# Substitutions in a nanobody modelled against dUTP diphosphatase

The target is dUTP diphosphatase, an enzyme that hydrolyses dUTP to dUMP. All structures and effects described here are a model's predictions, plausible but untested by experiment.

Target sequence: MRPQRQYHNDAGFDLSTKMPVLIYPGEVIYVATGYYPDKHDIPDGSVGLVFARSSLSKKGLLLANSVGVIDAGYEGEVLVPLWNMSKDTPVVLEEHERIAQIVIVKLEGTSALYAQPPVQAGERGKGGFGSTGKVN

Starting nanobody: EVQLVESGGGLVQPGRSLTLSCAASGFISDSDLVGWYRQAPGKQRELVAAIRRGYIYYADSVKGRFTISRDNAKNSIYLQMNSLRPEDTALYYCARDRYGPDSSESVWGQGTQVTVSS

Backbone model:
């Protein structure tokens, strides 16, 4: 499902739930968006940043990862980890409810950090959320 | 692989009762969310009731009228629907949901129609 902008000059493209979602008090749920970036959506030298919409805080929800970082070459579904901060109140998200937005940002390619070889050769593929382990 | 098959739908008069059944073919973990969803014509699917690890949820529109239950011996999930109203008319689905950090998985039944009218 391709993300949409609400207005022509908006930087963010909406990510929506693929189906109704129930989040119990204190849980973190990885919410499916139905969005699989193609290689032209996040070009080499760019990154997708996933931010919460302001409506989430009204429901007592936060992004568990603060900001999602979607690398160029990521082939998987974009998941939005939502934390229900309530102690006793479940939250239900409707089908196709807008919950987050993705902004495409160009990296500063001249940074010396990018001159360092990566720990792993090749491309990320569908790996995410700790797929490369906890240490080096 | 889990498959879900719903049954028990039909045409009933307002105020009457129906029991929906969802037979599962395969293992469903206690950590999986199993729920009943419904979709009326021209509307989006909505969650009606769910059960996970002893936690039961009901939508406000059905609370006090509907009861979800699970029979592990029969590998089945039920929705007892009492005091039915015309607004309960919908296609009812059983689903098993998993929400993991690497993927989100849902298995849906084919749906069973419930029609409440005079």
């Amino acid at each position: 499902m391709r993300p949409q902008r609400q207005y022509h000059n908006d930087a963010g493209f909406d990510l929506s739930t693929k189906m109704p979602v129930l989040i119990y008090p204190g849980e973190v749920i990885y919410v499916a968006t139905g969005y699989y970036p193609d290689k032209h959506d996040i070009p080499d030298g760019s990154v997708g940043l996933v931010f919460a919409r302001s409506s989430l805080s009204k429901k007592g929800l936060l992004l568990a990862n603060s900001v999602g970082v979607i690398d160029a070459g990521y082939e998987g579904e974009v998941l939005v980890p939502l934390w229900n901060m309530s102690k006793d109140t479940p939250v239900v998200l409707e089908e196709h409810e807008r919950i987050a937005q993705i902004v495409i940002v160009k990296l500063e390619g001249t940074s010396a950090l990018y001159a360092q070889p990566p720990v792993q050769a090749g491309e990320r593929g569908k790996g995410g959320f700790g797929s490369t382990g906890k240490v080096n | 692989e889990v498959q879900l098959v719903e049954s028990g739908g039909g045409l009933v008069q307002p105020g009457r009762s129906l029991t929906l059944s969802c037979a599962a073919s395969g293992f469903i973990s206690d950590s999986d969310l199993v729920g009943w969803y419904r979709q009326a014509p021209g509307k989006q699917r909505e969650l009606v009731a769910a059960i996970r690890r002893g936690y039961i949820y009901y939508a406000d529109s059905v609370k006090g009228r509907f009861t979800i239950s699970r029979d592990n011996a029969k590998n089945s999930i039920y929705l007892q629907m009492n005091s039915l109203r015309p607004e309960d008319t919908a296609l009812y689905y059983c689903a098993r949901d998993r929400y993991g950090p690497d993927s989100s998985e849902s298995v849906w039944g084919q749906g069973t129609q419930v029609t409440v009218s005079s």

Numbering runs sequentially along each chain and follows no antibody scheme.

The nanobody sits on the target with both its framework and its three CDR loops. Framework Q44 and R45 hydrogen-bond to target E95, with R45 adding a salt bridge, while Y37 and W108 cover target P20 and M19. Binder L33, L47 and Y57 surround target L22. In CDR2, R52 and Y55 rest against target Y24, and R52 pairs with target E27. CDR3 stretches across target M19, I29, Y30 and A32.

Each variant is built on the best design so far, the current lead, and compared with it. All substitutions are in the nanobody.

## Y57P + S103D

Y57 in CDR2 lies against target L22, P90 and V92, and S103 in CDR3 grazes target L79. Predicted affinity falls sharply. No reliable binding pose emerges. Proline may remove aromatic packing and distort the backbone, though the aspartate could also contribute.

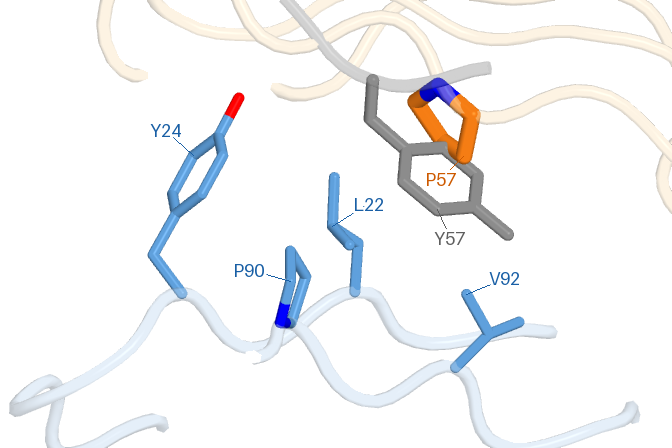
Y57P, with the old side chain gray, the new one orange, and target L22, Y24, P90 and V92 blue. Dashes in these pictures mark polar contacts in a single prediction; the text counts only contacts that most of the models share.

## P101L

P101 in CDR3 rests on target Y30. With leucine, predicted affinity is lower. The complex becomes uncertain, perhaps because proline's rigid ring helps shape the loop.

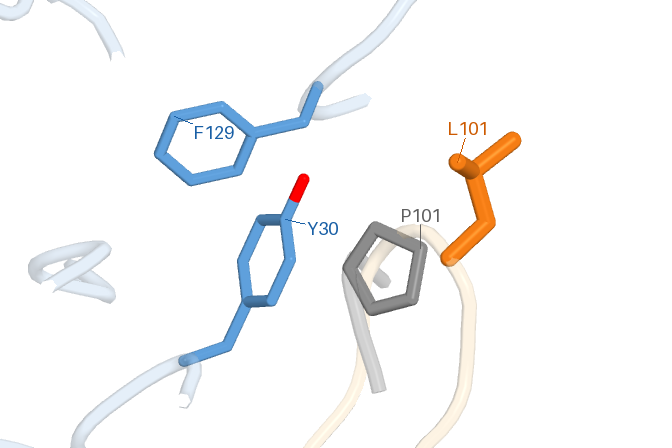
P101L beside target Y30 and F129.

## D97V + D102E

In CDR3, D97 contacts target M19, while D102 brushes target L79, G128 and F129. Predicted affinity rises, and this variant becomes the current lead. V97 keeps the M19 contact, which binder Y37 gains and S106 loosens, and E102 only grazes L79. Valine plausibly suits a nonpolar methionine better than aspartate does, but either substitution could be responsible.

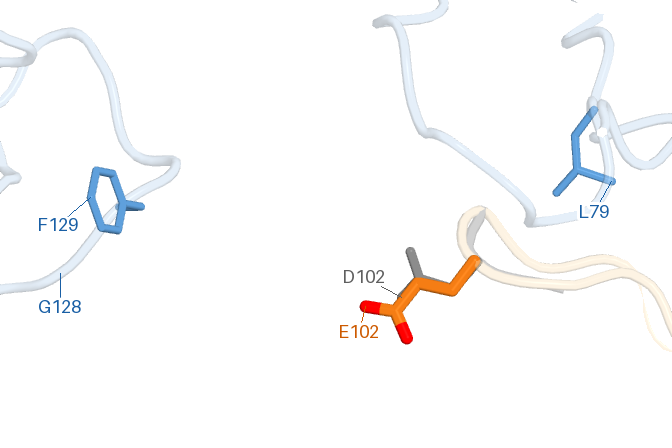
D102E near target L79, G128 and F129.

## S103R

S103 sits at the fringe of target L79. Arginine is predicted to be severely damaging. The nanobody finds no dependable placement, suggesting that a long, charged side chain fits poorly beside this leucine.

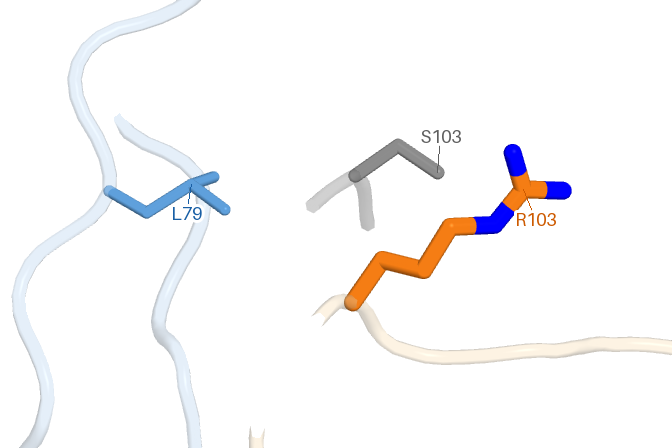
S103R beside target L79.

## V97I + G100S

V97 lies against target M19, and G100 skims target Y30 and L79. The variant is inferior by the score. Both positions keep their contacts and binder S106 regains M19, but Y37 loses M19 and R45 loses target P20. The added bulk may shift the framework.

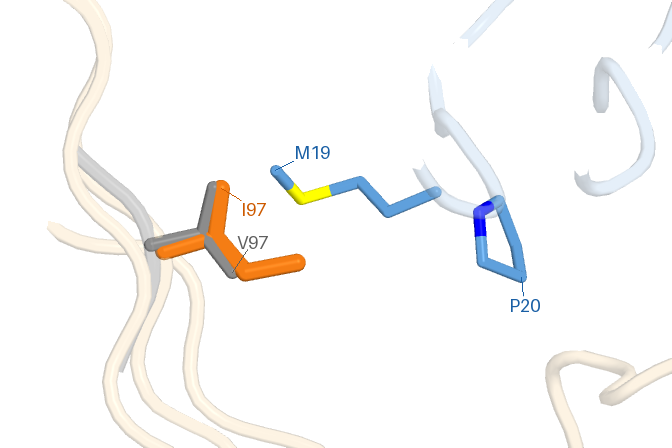
V97I with target M19 and P20.

## A50M

A50 in CDR2 lightly touches target L22 and Y24. Predicted affinity drops steeply with methionine. No convincing pose remains, probably because the space is too tight for a long side chain.

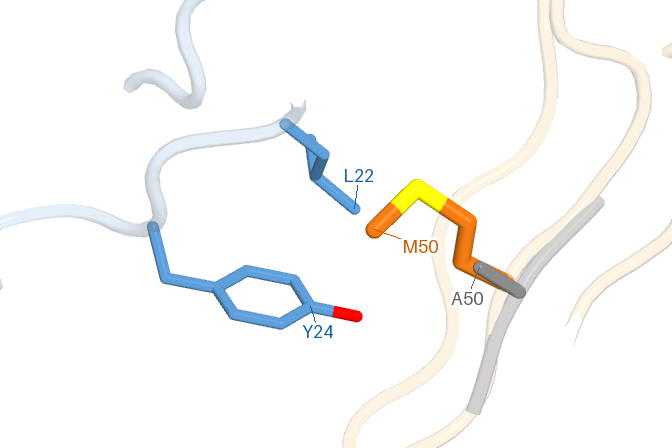
A50M laid onto the earlier design's pose, with target L22 and Y24.

## S106W

S106, late in CDR3, just reaches target M19. The tryptophan variant is far inferior by the score. Its placement is uncertain, and the large ring may be hard to accommodate in the loop as it stands.

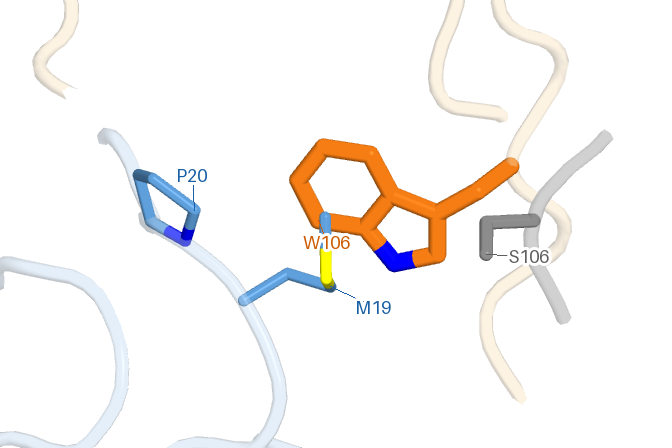
S106W near target M19 and P20.

## Y99T + S106W

The same substitution beside target M19 now accompanies a change at Y99, which lies against target I29. Predicted affinity is about unchanged, and the current lead stays. W106 settles on M19 and binder P101 gains target F129, but T99 only skims I29 and Y30, and some framework packing is lost. Shrinking residue 99 apparently lets the loop accommodate tryptophan, so a substitution's effect can depend on its neighbours.

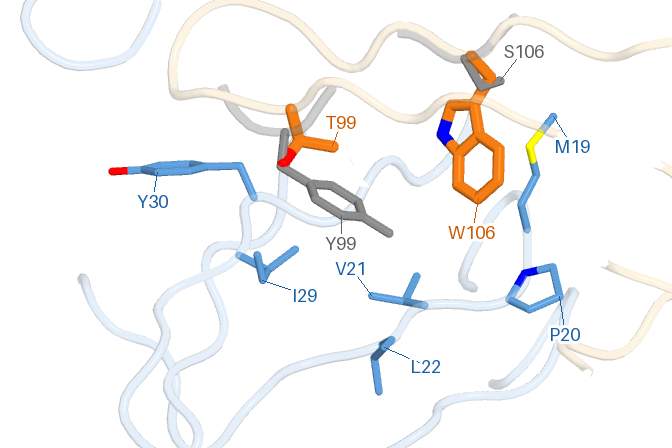
Y99T + S106W with target M19, P20, V21, L22, I29 and Y30.

## E102S

E102 makes only glancing contact with target L79. Predicted affinity is higher with serine, which is carried forward. S102 is just as peripheral, but binder S104 gains a hydrogen bond to the backbone of target Y30. A small, neutral residue may help the loop settle.

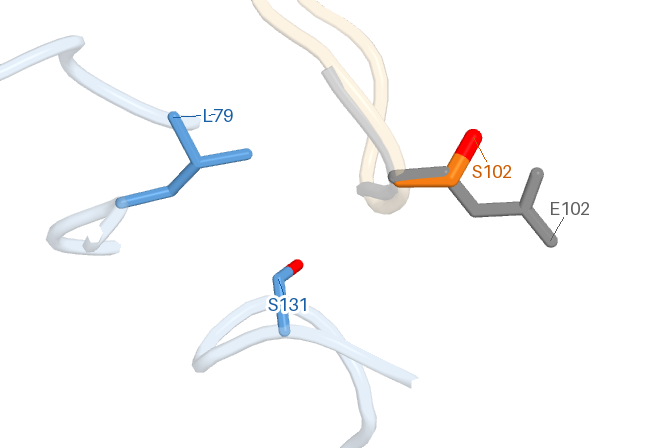
E102S near target L79 and S131.

## Y57A

The ring of Y57 spans target L22, P90 and V92. Trimming it to alanine makes predicted affinity fall sharply. The pose is no longer well defined, which suggests that the ring anchors the nanobody on this nonpolar patch.

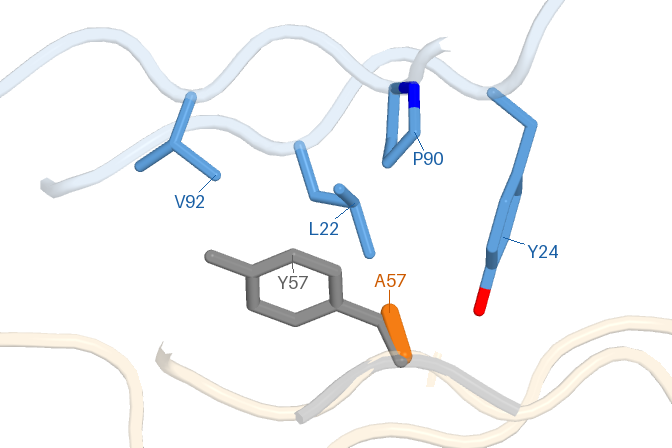
Y57A laid onto the earlier design's pose, with target L22, Y24, P90 and V92.

## A50V

A50 lies just within reach of target L22 and Y24. Valine is predicted to be strongly damaging. As with methionine, no reliable complex forms, so even a modest increase in size seems too much.

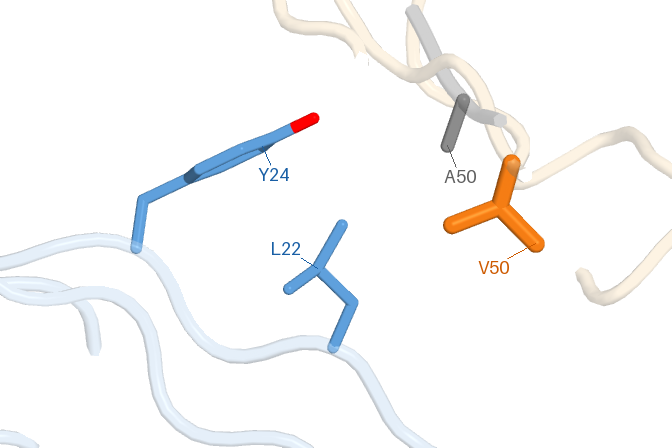
A50V beside target L22 and Y24.

## Y55G + S102G

Y55 leans on target Y24 and hydrogen-bonds to it through its own backbone, while S102 brushes target L79. Predicted affinity is much lower. G55 keeps the bond but loses the packing, and the framework loses contacts with target K18, M19 and P20. The missing ring and the flexibility of two glycines may both matter.

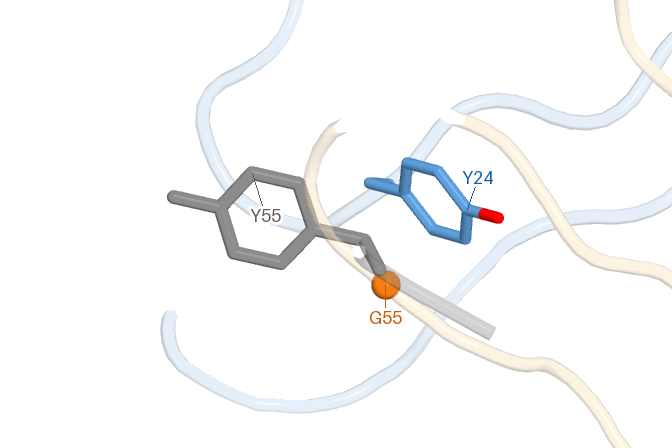
Y55G beside target Y24.

## I51F + G100W

I51 in CDR2 grazes target Y24, as G100 does target Y30 and L79. Predicted affinity falls. Neither new ring finds a steady partner, binder P101 and S104 lose their hold on Y30, and R45 loses its bond to target K18. The bulk seems to disturb the loops without adding useful surface.

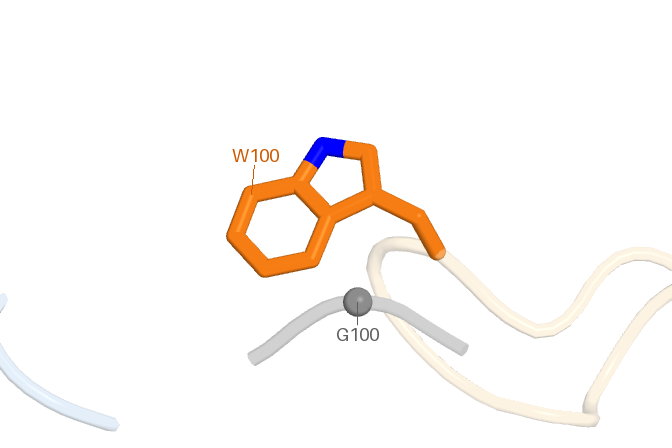
G100W, with no target residue close enough to draw.

## Y55R + V97S

Y55 rests on target Y24, and V97 on target M19. This variant is superior by the score and becomes the current lead. R55 keeps both the packing and the backbone bond to Y24 and adds a salt bridge to target E27, while binder R52 leaves Y24.

S97 hardly reaches M19, yet the rest of CDR3 gains: Y99 forms a backbone-to-backbone hydrogen bond with target Y30, P101 meets target F129, and S104 meets target L79. Charge pairing and a reseated loop are both plausible causes, so neither substitution can take sole credit.

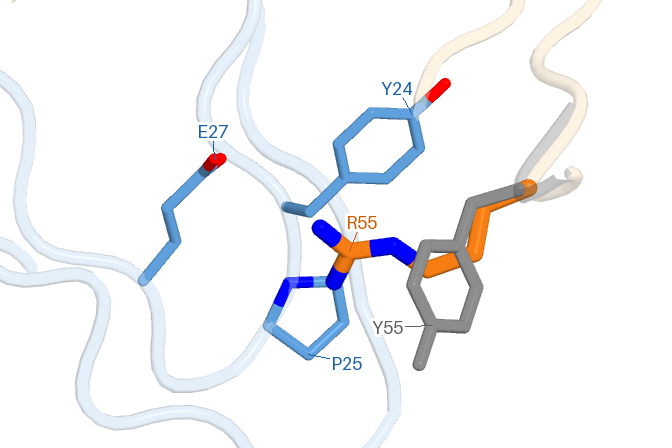
Y55R with target Y24, P25 and E27.

## P101I + S106D

P101 now contacts target Y30 and F129, and S106 lies against target M19. The pair is predicted to be damaging. D106 keeps M19, but I101 only brushes Y30. Backbone bonding to Y30 passes from binder Y99 to G100 and S102, and Y99 loses target I29, suggesting that the loop slips along the target strand.

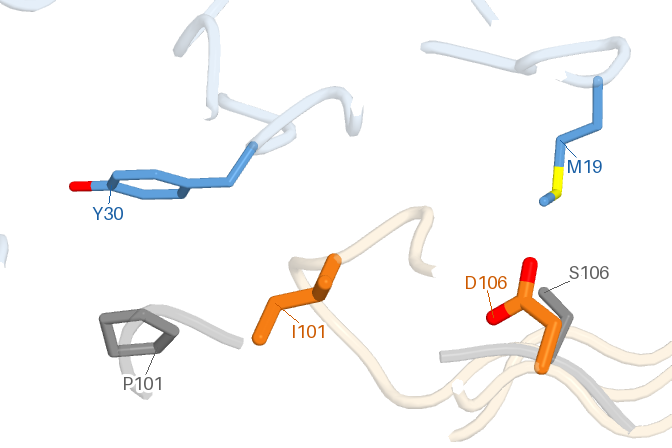
P101I + S106D with target M19 and Y30, the old binder laid onto the new pose.

## S106A

S106 adjoins target M19. Alanine is predicted to be tolerated, with no clear gain, and is not carried forward. It makes the same contact, so the serine hydroxyl appears dispensable.

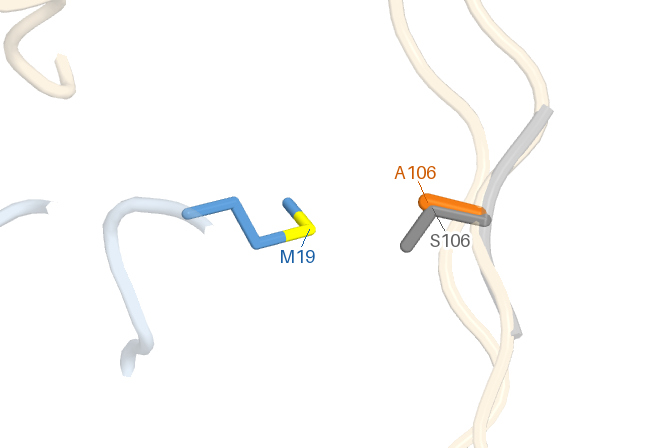
S106A beside target M19.

## R52K + G100T

R52 forms a salt bridge with target E27, and G100 skims target Y30 and L79. Predicted affinity holds roughly level, leaving the current lead in place. K52 preserves the bridge and adds packing against target Y24, while CDR3 loses contacts with Y30, L79 and F129. These changes may offset each other.

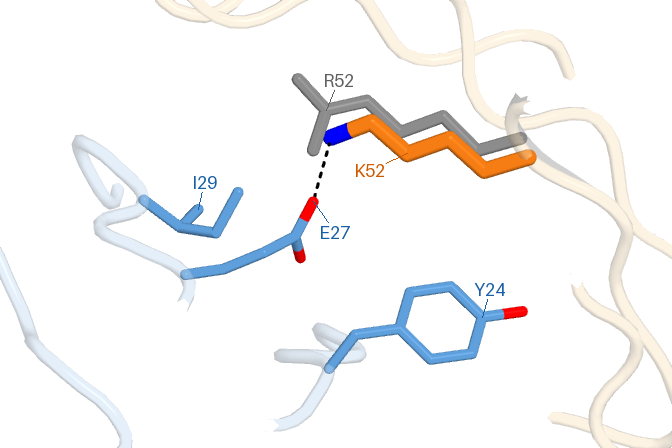
R52K with target Y24, E27 and I29.

## S106F

S106 again starts against target M19. With phenylalanine, predicted affinity is far lower. The ring reaches both K18 and M19 of the target, but binder R45 loses K18 and P20, and Y99 loses its backbone bond to target Y30. A local gain apparently comes at the expense of the wider fit.

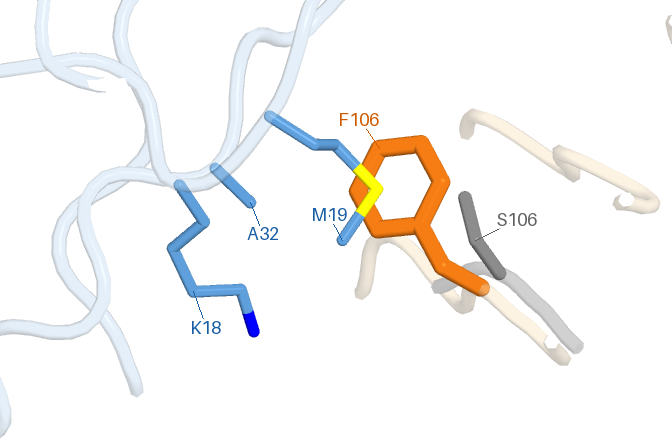
S106F with target K18, M19 and A32.

## The final design: Y55R + D97S + D102S

The best design comes from the Y55R + V97S variant, with position 97 having passed through valine and position 102 through glutamate. Its predicted affinity is far higher than that of the start, and its interface is modelled with confidence.

Final nanobody: EVQLVESGGGLVQPGRSLTLSCAASGFISDSDLVGWYRQAPGKQRELVAAIRRGRIYYADSVKGRFTISRDNAKNSIYLQMNSLRPEDTALYYCARSRYGPSSSESVWGQGTQVTVSS

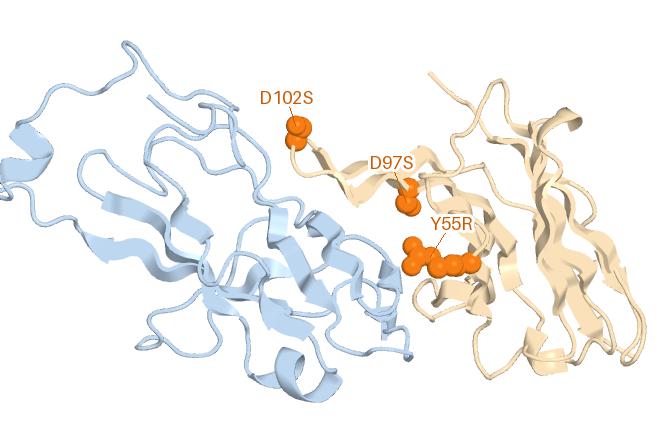
The final complex, with the target pale blue, the binder pale orange and side chains that differ from the start as orange spheres.

## What this target wants from a binder

The predictions favor nonpolar cover for target M19, P20 and L22, supplied by binder L33, Y37, L47, W108 and an aromatic Y57. Binder Q44 and R45 hold target E95. Of these residues only Y57 is varied, so the case for the others rests on their contacts.

Near target Y24 and E27, the favored design has long, positive side chains at binder positions 52 and 55. Along target I29 and Y30, it has a CDR3 with Y99, proline at 101, and serine at 102 and 104. Position 97 needs no close packing, since serine serves there alongside R55.

The predictions argue against enlarging A50, placing arginine at 103, or removing the ring at 57 or 101. Position 106 is best kept small, as serine or alanine, with tryptophan tolerated only alongside Y99T. More broadly, they favor side chains that let the framework and CDR3 stay seated together.